Designing a minibinder against a type I restriction enzyme R protein domain

How can a small helical protein grip a surface that mixes oily side chains with polar groups? This site, on a type I restriction enzyme R protein N-terminal domain-containing protein from Bacteroidota, offers phenylalanine, leucine and methionine among glutamines and backbone atoms. Covering the oily groups is generally favorable, but polar groups that lose water need new partners.

Target sequence: MKSLNLPPFEYKVKKQNGQIWIFDMIRKRYVVLTPEEWVRQHFIHFLIESKGYPAQLIAVEKEIQVCGMKRRFDLVCYDRQANPYLIVECKAPSVALSQAVFDQAFQYNLSIAARFIAITNGCLHFCGEISGNGKFQMLAEIPNFCG

Starting binder, 83 residues: MSPAFRRFIAQLREILPPELFERLVRALAAAGIRSAKRAFAFLLPHPALPPAIRERLFAAMQREAERRAELYGGRLAGADDDE

Initially, the binder's helix 3 rests on target strand residues Phe126 and Met138, while helix 4 runs from target Gln99 past Leu124. All structures and binding effects here are computed, and none has been checked by experiment. Substitutions are always in the binder, and each design is compared with the parent sequence, the best so far.

1. What does P45N/E55P do in helices 3 and 4? Result: The design is predicted to bind much more tightly and becomes the parent sequence. Pro45 only grazes target Met138, whereas Asn45 packs against Gln137 and Met138 and hydrogen-bonds to the Met138 backbone, which proline has no donor to do. Pro55 trades the hydrogen bond from Glu55 to the target Gln99 backbone for packing. The binder shifts, adding contacts with target Phe102, Phe126 and Met138 and losing some with Asn5, Asn121 and Cys123. Neither substitution can be credited alone.

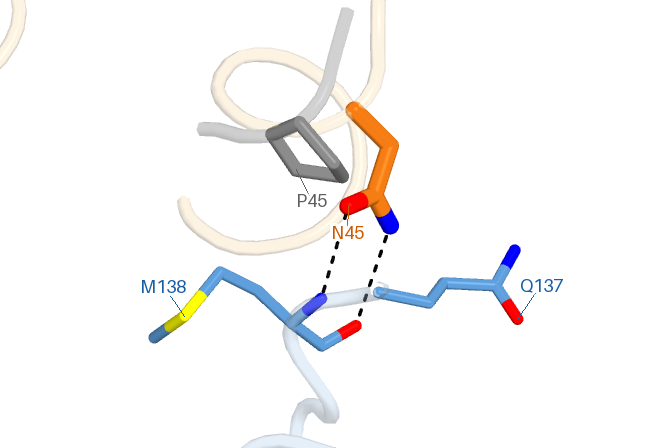
P45N beside target Gln137 and Met138, with the old side chain gray, the new one orange and target residues blue. Dashes in these pictures mark polar contacts in a single prediction; the discussion ignores those that don't recur across predictions.

2. How does F58Y/L76Q fare? Result: It ranks far worse, with no reliable binding arrangement. In the parent sequence, Phe58 of helix 4 nestles against target Ser98, Gln99, Phe102 and Phe126, and loop residue Leu76 touches target Ser3. A tyrosine hydroxyl may be hard to accommodate there, though Gln76 could also be responsible.

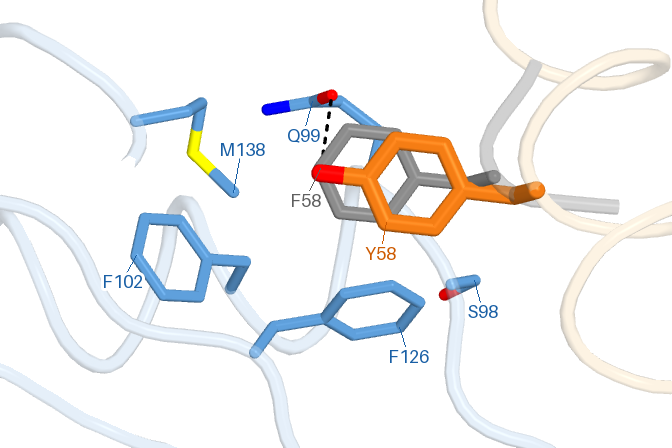
F58Y among target Ser98, Gln99, Phe102, Phe126 and Met138.

3. What follows from M61A/Q62V in helix 4? Result: The predicted effect is strongly negative, and the binder's placement becomes uncertain. Met61 covers target Leu124 and Phe126, while Gln62 packs on Ala96 and Leu124 and hydrogen-bonds to the Leu97 backbone. Alanine has less reach and valine's side chain cannot hydrogen-bond, so either loss could matter.

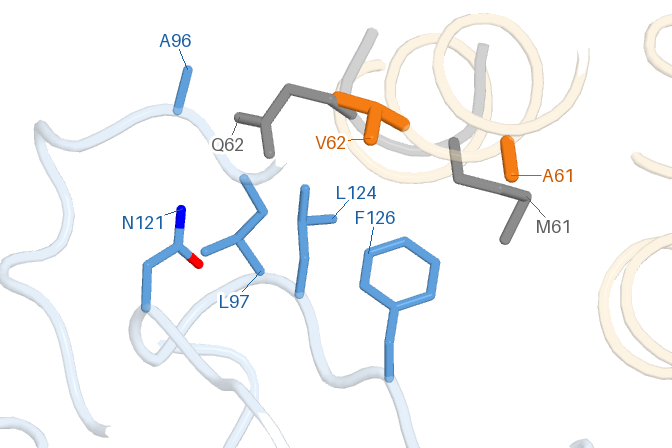
M61A/Q62V near target Ala96, Leu97, Asn121, Leu124 and Phe126.

4. What happens with F40V/F58D? Result: Binding is predicted to be much weaker, and no dependable complex emerges. Phe40 in helix 3 lies on target Phe126 and Met138, and Phe58 also meets Phe126. Removing both rings probably uncovers this oily patch, with aspartate adding a charge that is costly to bury.

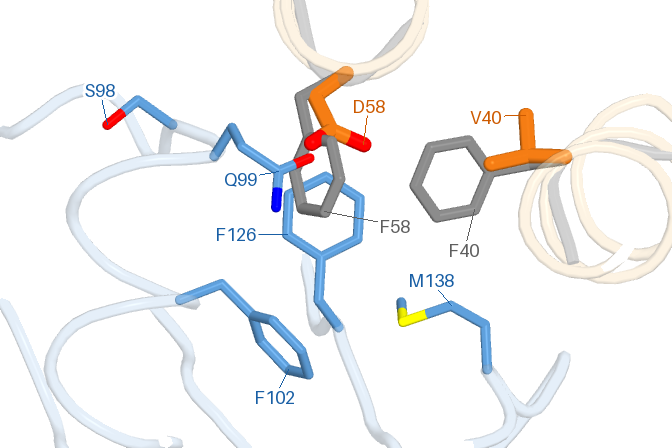
F40V/F58D near target Gln99, Phe102, Phe126 and Met138.

5. How does L44E/F58V compare? Result: The design ranks far worse and cannot be placed with confidence. Glutamate puts a charge where Leu44 of helix 3 touches target Met138. Valine keeps position 58 nonpolar but may be too short to span target Phe102 and Phe126. The two effects cannot be separated.

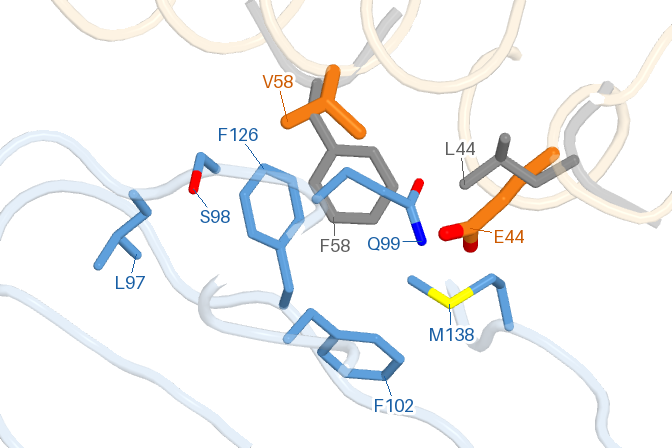
L44E/F58V near target Gln99, Phe102, Phe126 and Met138.

6. What does L44N do alone? Result: It ranks better and joins the parent sequence. Asn44 packs on target Met138 just as Leu44 does, so the contacts do not explain the gain. A small, neutral polar side chain appears sufficient here.

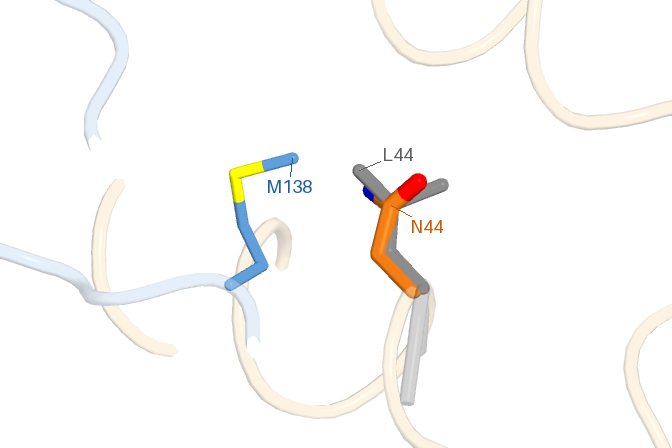
L44N beside target Met138.

7. What is the effect of A41T/N44F in helix 3? Result: The design is predicted to bind much more weakly. Thr41 keeps alanine's contacts with target Met138, Leu139 and Ala140, and Phe44 reaches Phe136 as well as Met138. Binder Lys37 also gains hydrogen bonds to the target backbone at His125 and Ala140. These additions do not account for the decline, which might reflect crowding or a β-branched threonine in the helix.

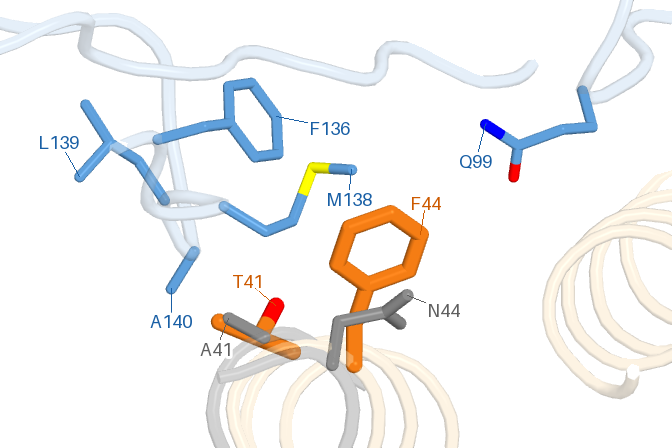
A41T/N44F near target Phe136, Met138, Leu139 and Ala140.

8. What about A77P/G78P, in the loop near the binder's C-terminus? Result: The predicted effect is positive, and both prolines are carried forward. Neither position touches the target consistently, before or after. Elsewhere, binder Lys37 gains a salt bridge to target Glu141. Prolines may stiffen the loop, but any link to that distant pairing is unclear.

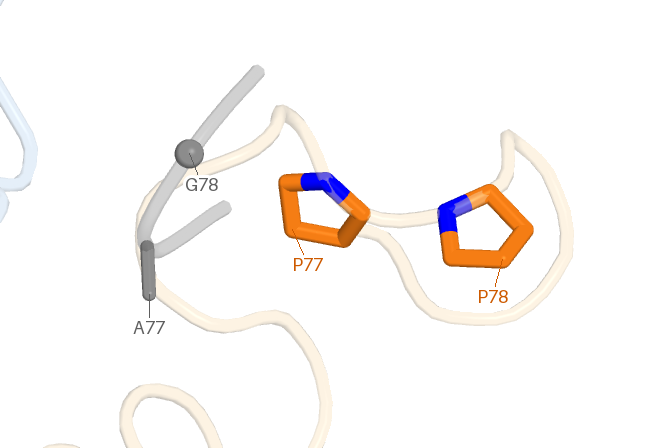
A77P/G78P, with no target residue close enough to be drawn.

9. How does F58E fare by itself? Result: It ranks far worse, leaving the binding geometry unresolved. Phe58 now contacts target Met138 as well as Ser98, Gln99, Phe102 and Phe126. This single substitution shows that the position matters, probably because a carboxylate cannot replace a broad nonpolar ring among these neighbors.

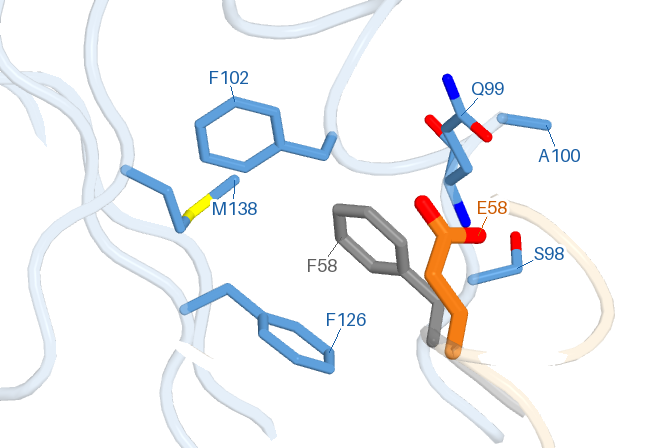
F58E among target Ser98, Gln99, Phe102, Phe126 and Met138.

10. What comes of A41T/R54N? Result: Much weaker binding is predicted, without a trustworthy docked structure. Ala41 sits against target residues 138 to 140, while Arg54 of helix 4 merely brushes target Gln99. Both designs containing Thr41 do poorly, which suggests limited room, but each carries a second substitution.

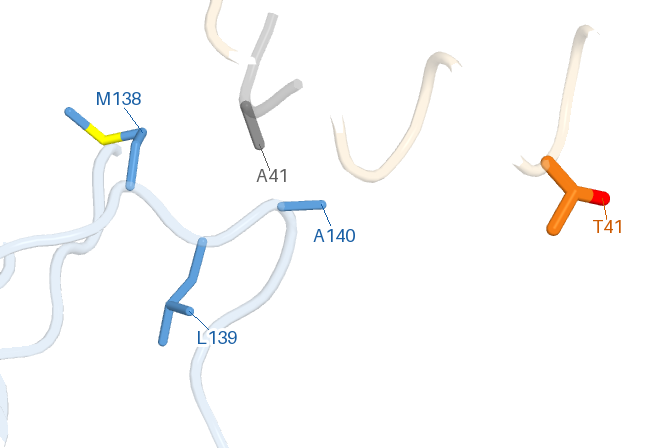
A41T beside target Met138, Leu139 and Ala140.

11. What does N45P/P55E do, restoring the starting residues at these positions? Result: The predicted effect is strongly negative, and the modeled placement is doubtful. The design gives up Asn45, with its hydrogen bond to the target Met138 backbone, and Pro55, with its packing on target Gln99. This agrees with design 1, again without separating the pair.

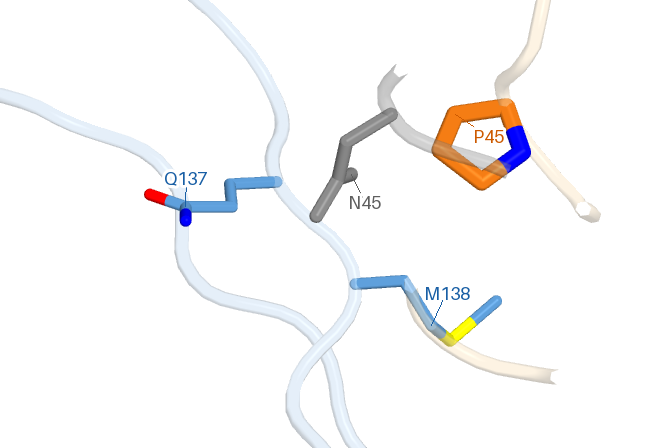
N45P beside target Gln137 and Met138.

12. And N45F alone? Result: It ranks far worse, with no convincing fit to the target. Phenylalanine offers more surface to target Gln137 and Met138, but its side chain cannot reproduce the backbone hydrogen bond of Asn45. The lost bond, the added bulk or both may be the cause.

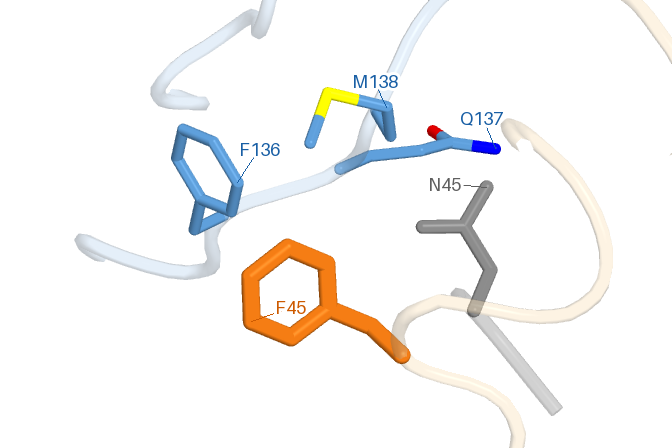
N45F near target Phe136, Gln137 and Met138.

13. How does P55D compare? Result: The design is predicted to bind much more weakly. Asp55 replaces proline's packing on target Gln99 with a hydrogen bond to its backbone, as Glu55 has in the starting binder. That bond may not repay the cost of stripping water from a carboxylate, or proline may shape helix 4 usefully.

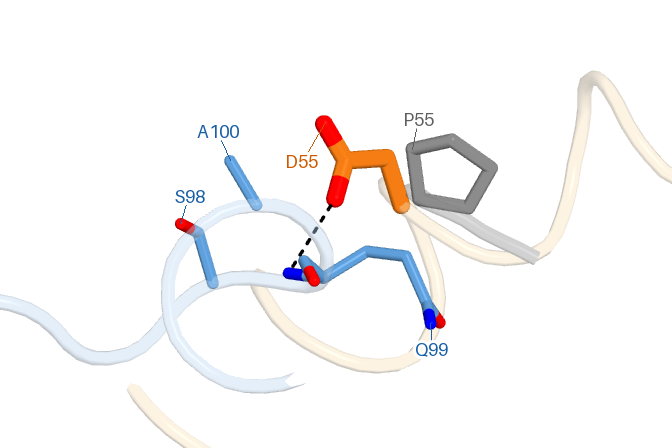
P55D beside target Ser98, Gln99 and Ala100.

14. What happens with R38D in helix 3? Result: Its predicted effect is strongly negative. Arg38 packs on target Ala140, whereas the shorter Asp38 hardly reaches it, and the binder shifts. Reversing the charge near target Glu141 may also be unfavorable, although Arg38 forms no salt bridge with it.

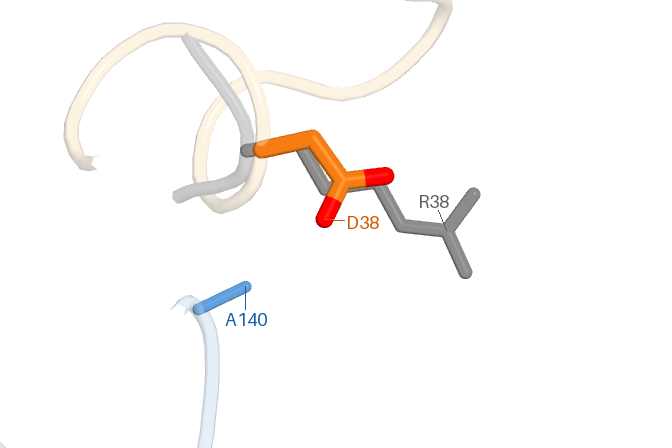
R38D beside target Ala140.

15. What does P55Y/A65Y do in helix 4? Result: The design ranks far worse, and where it sits is uncertain. Pro55 rests on target Gln99, and Ala65 lightly touches target Cys123 and Leu124. A light contact need not mean room for a ring, and either tyrosine might crowd the interface.

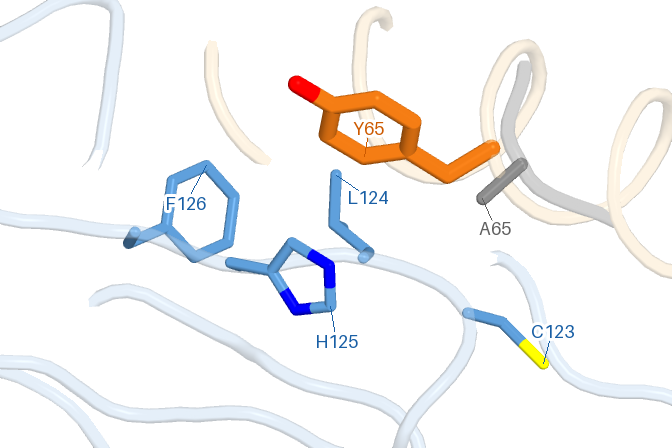
A65Y near target Cys123, Leu124, His125 and Phe126.

16. How does R54M fare? Result: Predicted binding is much weaker, with no well-defined complex. Arg54 only skims target Gln99, so its contacts offer little explanation. Its charge or its role within the binder may matter, which would also fit the design containing Asn54.

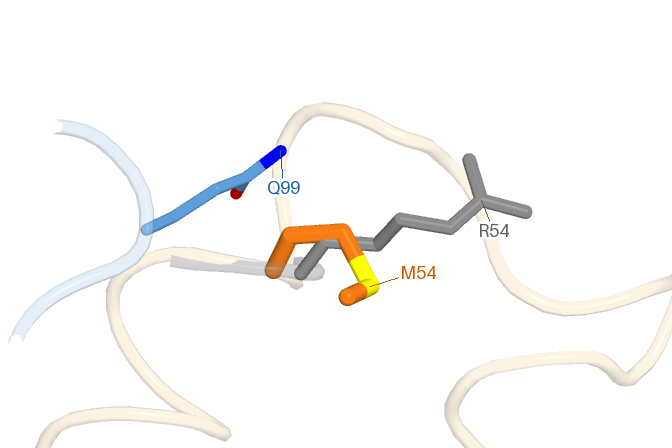
R54M near target Gln99.

17. What is the effect of A41F/P55Q? Result: It ranks far worse, and the model finds no secure placement. Phenylalanine probably overfills the space where Ala41 meets target Met138, Leu139 and Ala140. Glutamine also removes the proline that packs on target Gln99, so the loss cannot be assigned to one position.

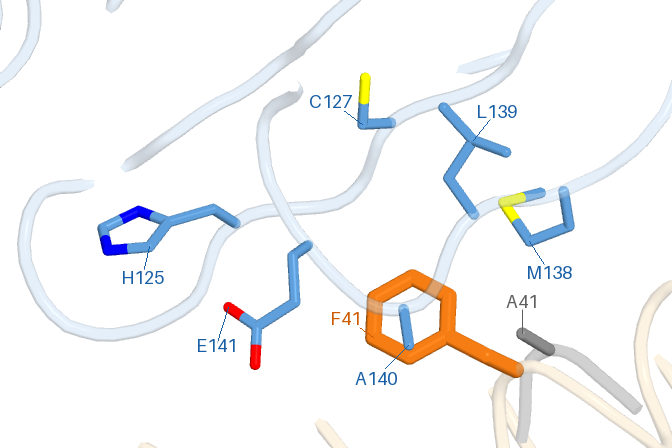
A41F near target His125, Cys127 and residues 138 to 141.

The best overall is design 8, carrying L44N/P45N/E55P/A77P/G78P. It ranks far better than the starting binder, and its interface is predicted with confidence.

Final sequence: MSPAFRRFIAQLREILPPELFERLVRALAAAGIRSAKRAFAFLNNHPALPPAIRPRLFAAMQREAERRAELYGGRLPPADDDE

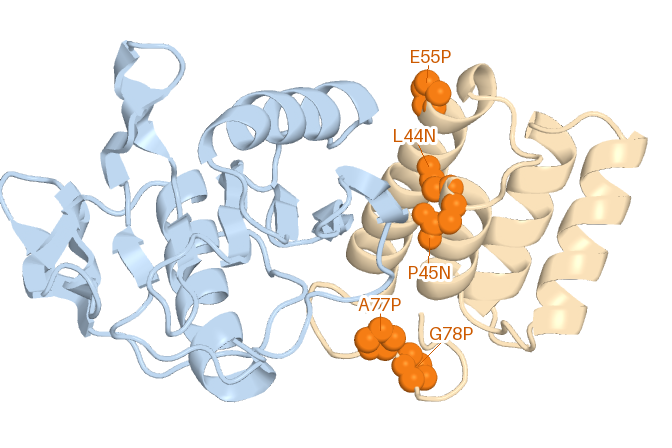
The final complex, with the target pale blue, the binder pale orange and side chains that differ from the start shown as orange spheres.

What does this target want from a binder? The predictions favor a nonpolar center, with binder Phe40, Phe58 and Met61 around target Phe126, and Phe58 also reaching Phe102 and Met138. At the edges they favor neutral amides that meet the target backbone: binder Asn45 at Met138 and Gln62 at Leu97. Compact binder residues suit the close approaches, with Ala41 and Asn44 against target Met138 and Pro55 against Gln99. Binder Lys37 pairs with target Glu141, Arg38 covers Ala140, and Arg54 and the loop prolines are worth keeping for less evident reasons.

Single substitutions argue against acidic residues at binder positions 38, 55 and 58, phenylalanine at 45 and methionine at 54. Paired substitutions suggest, less firmly, avoiding added bulk at 41, 44 and 65 and smaller side chains at 40, 61 and 62. Extra contacts or hydrogen bonds do not by themselves ensure tighter predicted binding.